# Shaping a minibinder against a bacterial cache domain-containing protein

The starting design is a 79-residue minibinder built from three helices. It has no well-defined seat on its target, a bacterial cache domain-containing protein, so at first there are no dependable contacts to describe. All structures and binding outcomes here come from computer prediction, and none from experiment.

Target sequence: LLARVLEDQTTRTFEAGEMVLFSLSQTPLLQAGAADRDGTENAMRQVLTALTFARSVAVVDLEGQVLASTDPAASGIRIDTARLGPLPAARIQRIGPLFPGRGLESLSGDAAAASIPPGLAFIPLMYGFRDAAGTPLVLMALI

Starting binder sequence: SKEEQKELQKIFGAIFKLFVKFFRALKENGGEPKEKLSPEEWKELRKIAKEVEKLLPERYGDRMAKAFKRLIDRFEKYQ

Modelled complex:
């Protein structure tokens, strides 16, 4: 009974996250492919005020370019998408596995050779979408 | 069309801001969303929710439409 109550709260939390990311993906900012980086990052910061379990929000393309992020260390970098595993297709949510590191910067090209402090980890909650030009993109909330 | 696409983007811009406001208020008030949206904002939310519910099954799938409805029902319980 207690485990079921905890399960229900976890499901509601991820459903809320998915719905917030979904609605963000359909706004003018994200439908323009996050071309306005500052505006997109401001909207993403609003997500952080709403989703207390998230530490940062980012949008990446399928080549691993971080188009916008609330984490300054991740904004504008290129990450190794092979390390993330399969990126979700449009309208698909995926919760990735636990990754070591503070955030997406740990998935950049040089991070694999670097020592990562123990105890730093994140889980990406990902939502795939297409912008207005048809470009597949992925929104992420790092838990 | 481009006009329809822009109108949908405007609708989702509004719903996104209302979602953020609602969930932020839940955080600040320990889970009770009391008077976080004005009566006009609740009316706007209900109007937008009806428009989005009509679009969601065809555009975004049945799972997303059901999740959206559950979320809106939750908002309405705290009005």
């Amino acid at each position: 009974l207690l485990a079921r109550v905890l399960e229900d709260q976890t499901t509601r939390t991820f459903e809320a996250g998915e719905m917030v990311l979904f609605s963000l993906s359909q706004t003018p900012l994200l439908q323009a492919g996050a071309a306005d980086r500052d505006g997109t990052e401001n909207a993403m910061r609003q997500v952080l005020t709403a989703l207390t379990f998230a530490r940062s929000v980012a949008v990446v393309d399928l080549e691993g370019q971080v188009l916008a992020s609330t984490d300054p260390a991740a904004s504008g970098i290129r990450i190794d998408t092979a390390r993330l595993g399969p990126l979700p297709a449009a309208r698909i949510q995926r919760i990735g596995p636990l990754f070591p590191g503070r955030g997406l910067e740990s998935l950049s090209g040089d991070a694999a050779a670097a020592s990562i402090p123990p105890g730093l980890a994140f889980i990406p909650l990902m939502y795939g979408f297409r912008d207005a030009a048809g470009t597949p993109l992925v929104l992420m909330a790092l838990i | 069309s481009k006009e329809e696409q822009k109108e949908l983007q405007k609708i989702f811009g509004a719903i996104f801001k209302l979602f953020v406001k609602f969930f932020r208020a839940l955080k600040e008030n320990g889970g009770e969303p009391k008077e976080k949206l004005s009566p006009e904002e609740w009316k706007e939310l209900r109007k937008i929710a009806k428009e989005v519910e009509k679009l969601l099954p065809e555009r975004y799938g049945d799972r997303m439409a059901k999740a959206f409805k559950r979320l809106i029902d939750r908002f309405e319980k705290y009005q």

Each mutant carries one or more swaps in the binder and is compared with the reference, the best design up to that point. The starting design is the first reference.

## 1. Q5M, F23Y and Y60L

What happens with Q5M and F23Y in helix 1, together with Y60L in helix 2?

Result: The combination is expected to hurt, and the reference stays. The swaps remove a polar amide at position 5, add a hydroxyl at 23 and trade an aromatic ring for a branched chain at 60. Neither design docks reliably, so contacts cannot explain the difference.

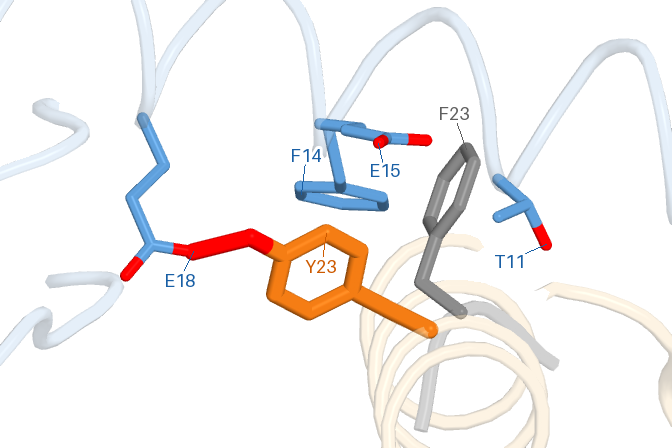
F23Y near target T11, F14, E15 and E18, with the old binder laid onto the new pose, the old side chain in gray, the new one in orange and target residues in blue. These views use one predicted model apiece and draw its polar contacts as dashes; the text counts only contacts that most of the models share.

## 2. F19Y, R59Y and M64I

How does the binder respond to one swap in each helix: F19Y, R59Y and M64I?

Result: Computed binding goes down, and the swaps are dropped. Position 19 gains a hydroxyl, 59 loses a positive charge, and the flexible methionine at 64 becomes a stiffer isoleucine. The placement remains uncertain, and no single swap can be blamed.

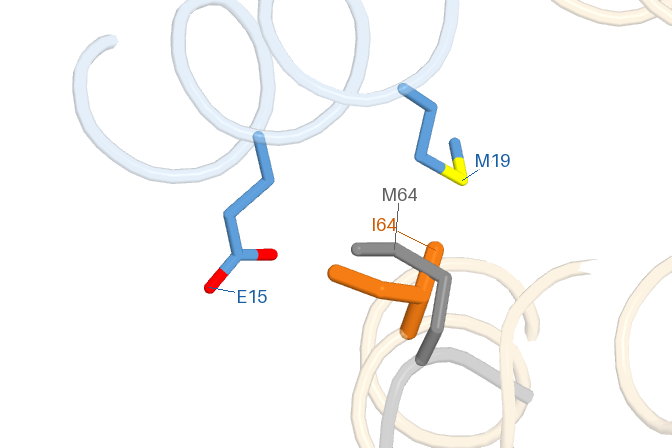
M64I near target E15 and M19, with the old binder laid onto the new pose.

## 3. R63W

What does R63W, in helix 3, do on its own?

Result: This swap is predicted to diminish binding and is not kept. A large aromatic ring replaces a long, charged side chain, but the binder still finds no definite position. There are no trustworthy contacts from which to draw a reason.

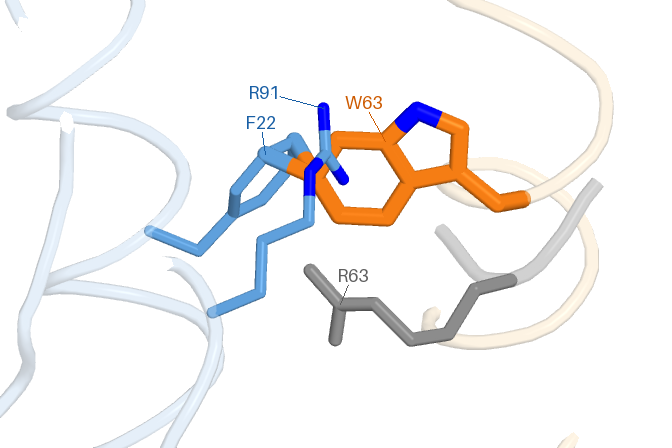
R63W near target F22 and R91, with the old binder laid onto the new pose.

## 4. F16I

Which way does F16I, in the middle of helix 1, move the prediction?

Result: Computed binding goes down, leaving the starting design as the reference. Isoleucine is still hydrophobic, but it is smaller than phenylalanine and less suited to a helix. Either difference could matter, though with both poses uncertain this is only a guess.

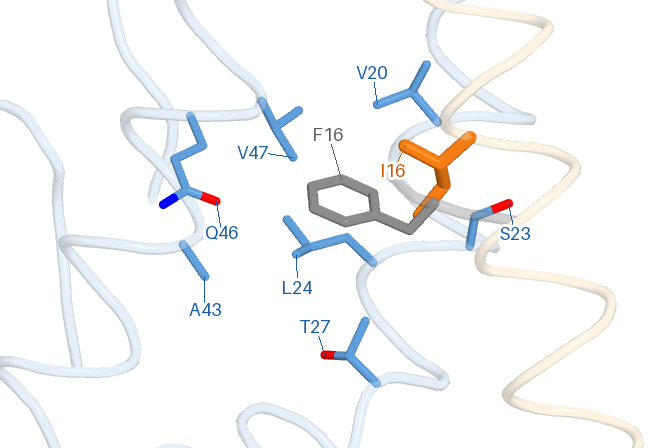
F16I with target V20, S23, L24, T27, A43, Q46 and V47.

## 5. F12W

What follows from enlarging an aromatic ring in helix 1 with F12W?

Result: The swap is predicted to boost binding, and this mutant becomes the reference. For the first time the binder settles into a clear pose, with W12 lying against target F22, S23 and Q26. A broad, flat ring plausibly suits this stretch of target helix, where it can cover both an aromatic side chain and uncharged polar ones. The old F12 has no reliable contacts for comparison, so the advantage of the extra size is hard to pin down.

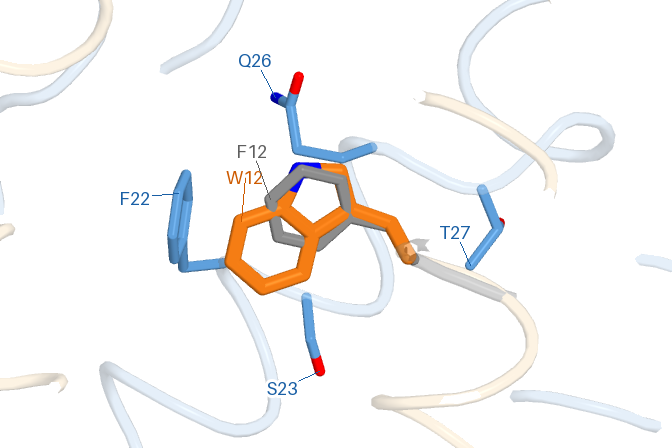
F12W with target F22, S23, Q26 and T27.

## 6. F16Y, F19M and F23Y

How does helix 1 take three phenylalanine replacements, F16Y, F19M and F23Y?

Result: Computed binding goes down sharply, and all three are discarded. In the reference, binder F16 nestles among target S23, L24, T27, A43 and V47. Binder F19 rests on target M19 and S23, and binder F23 on target A16, V20 and A50. The mutant loses its defined pose altogether.

These rings share one face of the helix and meet a largely nonpolar surface. Tyrosine hydroxyls may be costly to bury there, and methionine may fill the space less well than a ring, but the effects cannot be separated.

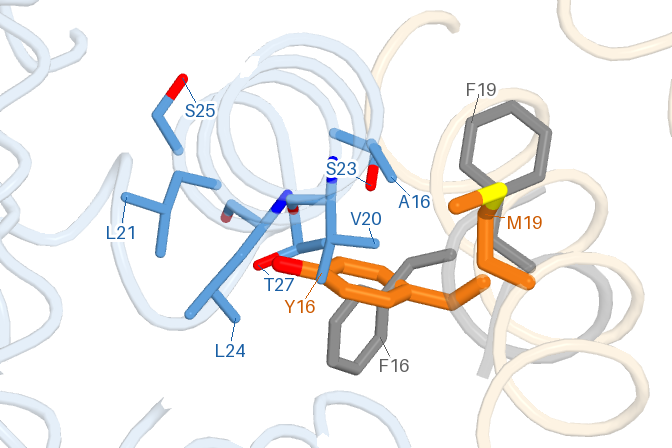
F16Y and F19M near target A16, V20, L21, S23, L24, S25 and T27, with the mutant laid onto the earlier design's pose.

## 7. R59K and A67K

What is the effect of two lysines, R59K in helix 2 and A67K in helix 3?

Result: The pair is expected to help, and both enter the reference. Binder position 59 hydrogen-bonds to target R91 through its backbone before and after the swap. Binder A67 only grazes target M19, whereas K67 lies along target E18 and forms a salt bridge with it. That charge pairing is the likelier source of the gain, although A67K is not tested alone.

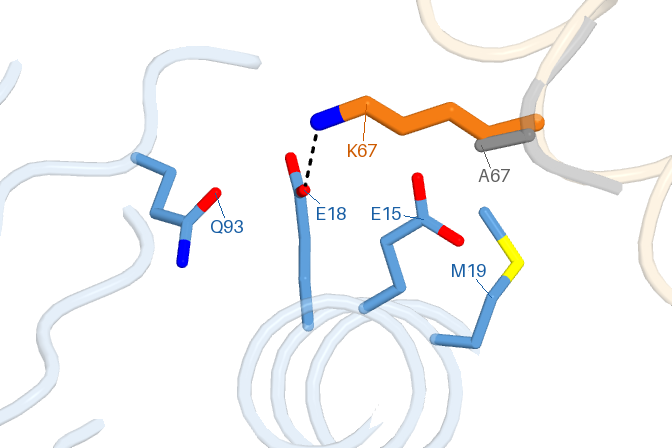
A67K with target E15, E18, M19 and Q93.

## 8. W12H, N29Q and K67F

What comes of W12H in helix 1, N29Q in the following loop and K67F in helix 3?

Result: The set is predicted to diminish binding greatly, so the reference holds. The binder no longer has a dependable placement. Histidine offers a smaller, more polar ring where W12 covers target F22, S23 and Q26, and phenylalanine cannot reproduce the salt bridge from K67 to target E18. Either could be damaging. Binder N29 makes no lasting contact with the target, so its swap is a less obvious suspect.

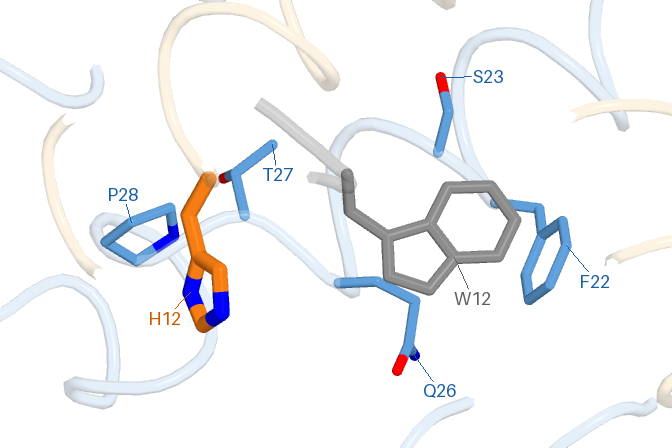
W12H near target F22, S23, Q26, T27 and P28, with the mutant laid onto the earlier design's pose.

## 9. W12F, L55Y and L56I

What happens when W12F restores the original residue while L55Y and L56I alter helix 2?

Result: Computed binding goes up, and all three swaps carry forward. Binder F12 meets the same target residues as the tryptophan: F22, S23 and Q26. Position 55 stays off the target, and I56 gives up the steady contact that L56 makes with target F22.

These contacts do not explain the gain, which might arise from packing within the binder. They do show that, with the other swaps present, the pose can hold without tryptophan at 12.

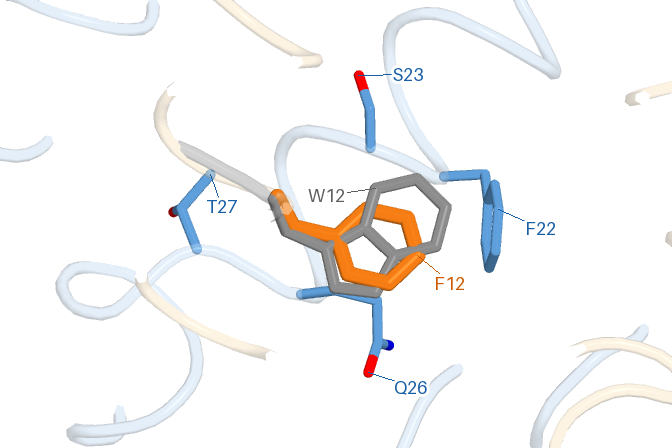
W12F with target F22, S23, Q26 and T27.

## 10. Q5E, R24S and E76L

How does a mutant fare with Q5E and R24S in helix 1 and E76L in helix 3?

Result: These swaps are predicted to boost binding and are adopted together. Binder R24 simply leans on target T49, while S24 hydrogen-bonds to both its side chain and its backbone. A short hydroxyl side chain can make such bonds with little loss of flexibility, which may account for the improvement.

The credit remains shared, however. Position 5 loses a faint contact with target A132, and position 76 stays clear of the target. Binder F16 also slips away from target V20.

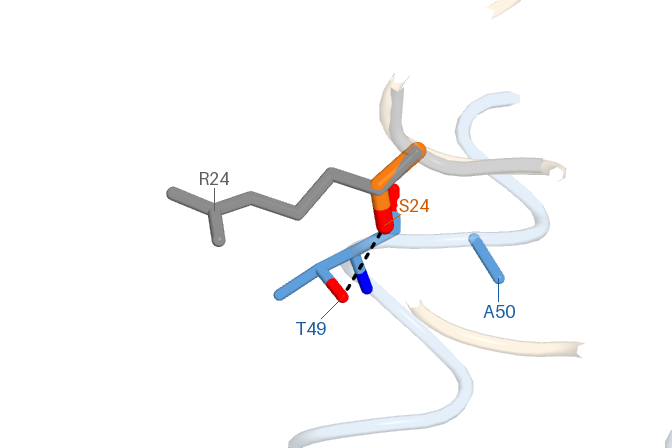
R24S with target T49 and A50.

## 11. I56L, D62E and K67A

What do I56L in helix 2 and D62E and K67A in helix 3 do together?

Result: They are expected to hurt, and none is retained. Binder A67 sits against target E15 and M19 but cannot keep the salt bridge to target E18. L56 just brushes target F22, and position 62 has no stable contact with either acidic residue. Losing the charge pair is the most plausible cause, in keeping with mutant 7, though again the swap at 67 has company.

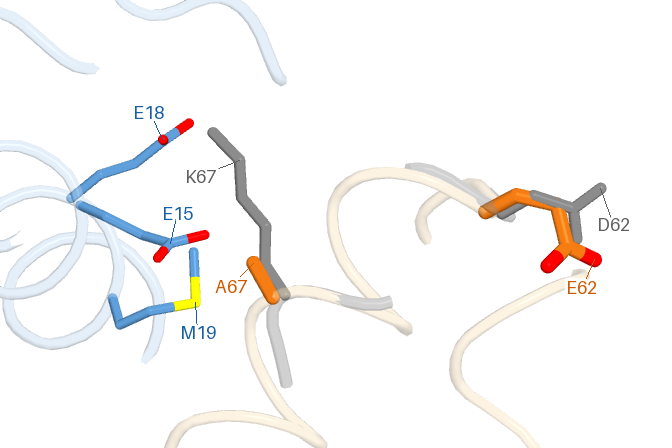
K67A and D62E, with target E15, E18 and M19.

## 12. K10L and F12K

What if a lysine shifts along helix 1, through K10L and F12K?

Result: Computed binding goes down steeply and the reference is unchanged. Binder K10 has only a glancing contact with target P28, whereas F12 is seated on target F22, S23 and Q26. After the swaps, the pose is no longer clear. The likely problem is a charged, flexible chain replacing a ring at an uncharged patch. This would fit the histidine in mutant 8, but neither mutant isolates position 12.

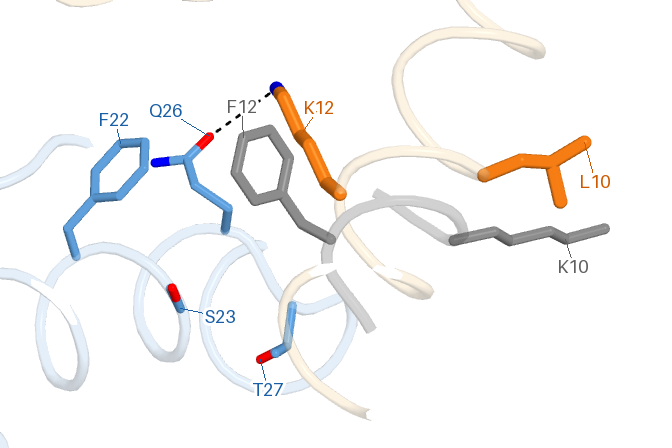
F12K and K10L, with target F22, S23, Q26 and T27.

## 13. E7K

What does reversing a charge early in helix 1 with E7K do?

Result: Computed binding stays about level, so the reference keeps E7. Neither side chain holds a contact with the target. The position probably faces solvent, where either charge is comfortable.

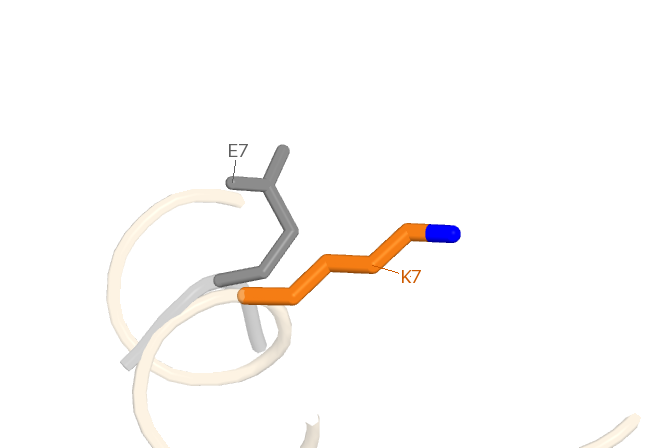
E7K, with no target residue close enough to be drawn.

## 14. Y60V

What is the consequence of Y60V, at the end of helix 2?

Result: The swap is expected to hurt badly and is rejected. Binder Y60 packs against target F22, Q26 and R91 and hydrogen-bonds to Q26. Valine reaches only target F22.

The wider interface shifts too. Binder F19 loses target S23 and binder M64 loses target Y127, while binder F16 picks up target V20 and binder F68 picks up target F22. The tyrosine's reach and hydrogen bonding appear to anchor this side of the interface in a way that a short nonpolar side chain cannot.

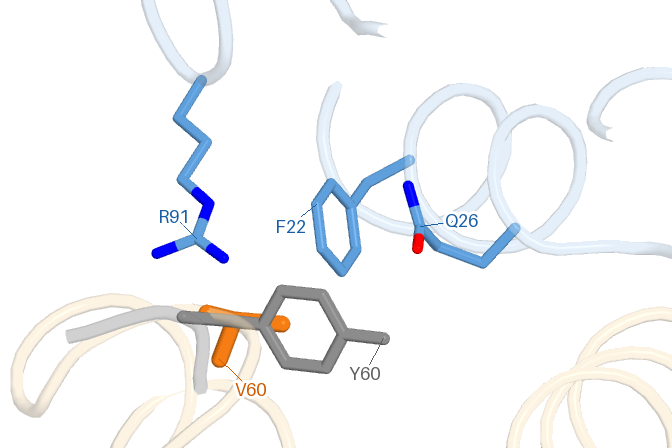
Y60V with target F22, Q26 and R91.

## 15. I15L

What does I15L, an exchange of isomers in helix 1, do?

Result: It is predicted to boost binding, and L15 joins the reference. Binder I15 hardly reaches target S23, while leucine packs against it. Leucine branches farther from the backbone and generally favors helices more, so both a closer fit and a steadier helix may contribute.

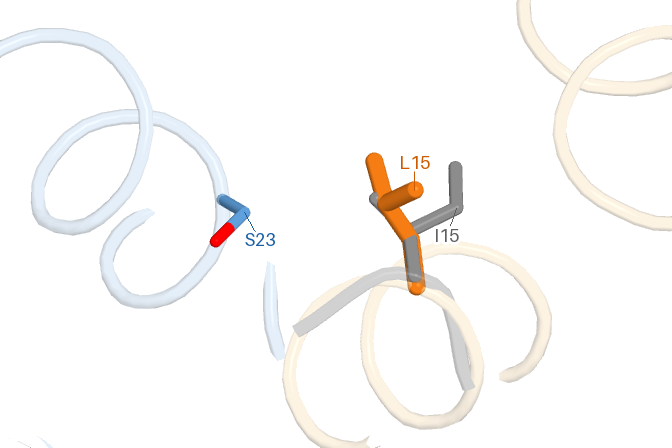
I15L with target S23.

## 16. G61L

What happens with G61L, in the loop between helices 2 and 3?

Result: Computed binding goes down by a wide margin, and the glycine stays. Binder G61 makes only light contact with target R91, yet with leucine the whole pose becomes uncertain. Glycine permits backbone angles that other residues resist, so leucine may distort the turn beside binder Y60. It could also crowd target R91.

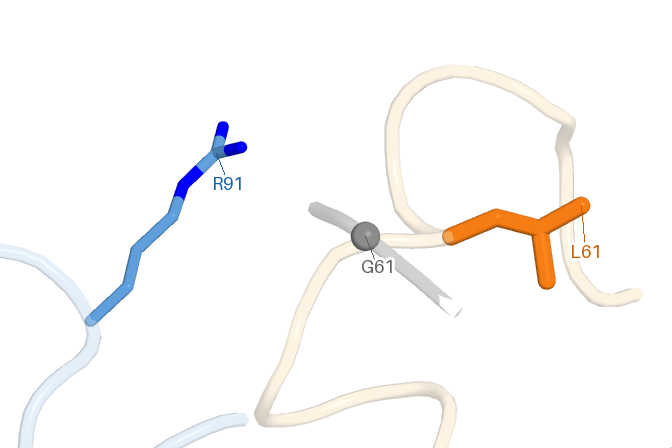
G61L with target R91.

## The final design

The best design is mutant 15, which carries Q5E, I15L, R24S, L55Y, L56I, R59K, A67K and E76L relative to the start. Its predicted binding is far better than that of the starting design, and its modelled interface is well defined.

Final binder sequence: SKEEEKELQKIFGALFKLFVKFFSALKENGGEPKEKLSPEEWKELRKIAKEVEKYIPEKYGDRMAKKFKRLIDRFLKYQ

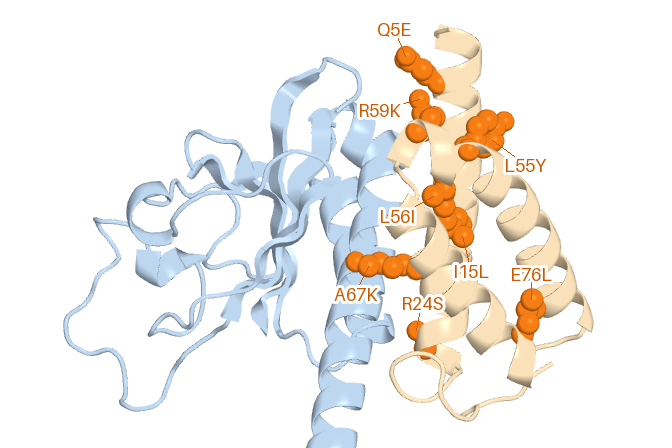
The whole final complex, with the target in pale blue, the binder in pale orange and the side chains that differ from the start as orange spheres.

## What this target wants from a binder

The predictions favor a hydrophobic face on binder helix 1, made of F12, L15, F16, F19, V20 and F23. It covers the target helix from A16 to Q26 and extends to target A43, Q46, V47 and A50. Position 12 suits phenylalanine or tryptophan, and position 15 prefers leucine to isoleucine. At the far end, binder S24 and E28 hydrogen-bond to target T49 and T52, respectively.

Alongside this face, the predictions favor tyrosine at binder position 60, meeting target F22 and Q26, followed by glycine at 61. The backbone at 59 and 60 hydrogen-bonds to target R91, and binder I56 touches target F22 in the final model.

Helix 3 contributes nonpolar M64, F68 and L71 around target M19, with positive side chains for the nearby acids. Binder K67 pairs with target E18, and binder R70 and R74 with target E15, although R74 also lies near the like-charged target R12. Those two binder arginines are never varied.

The clearest things to avoid, according to the predictions, are valine at binder position 60 and leucine at 61. Combined swaps also argue, less directly, against polar or charged residues at 12, replacing the phenylalanines at 16, 19 and 23, and removing the positive charge at 67.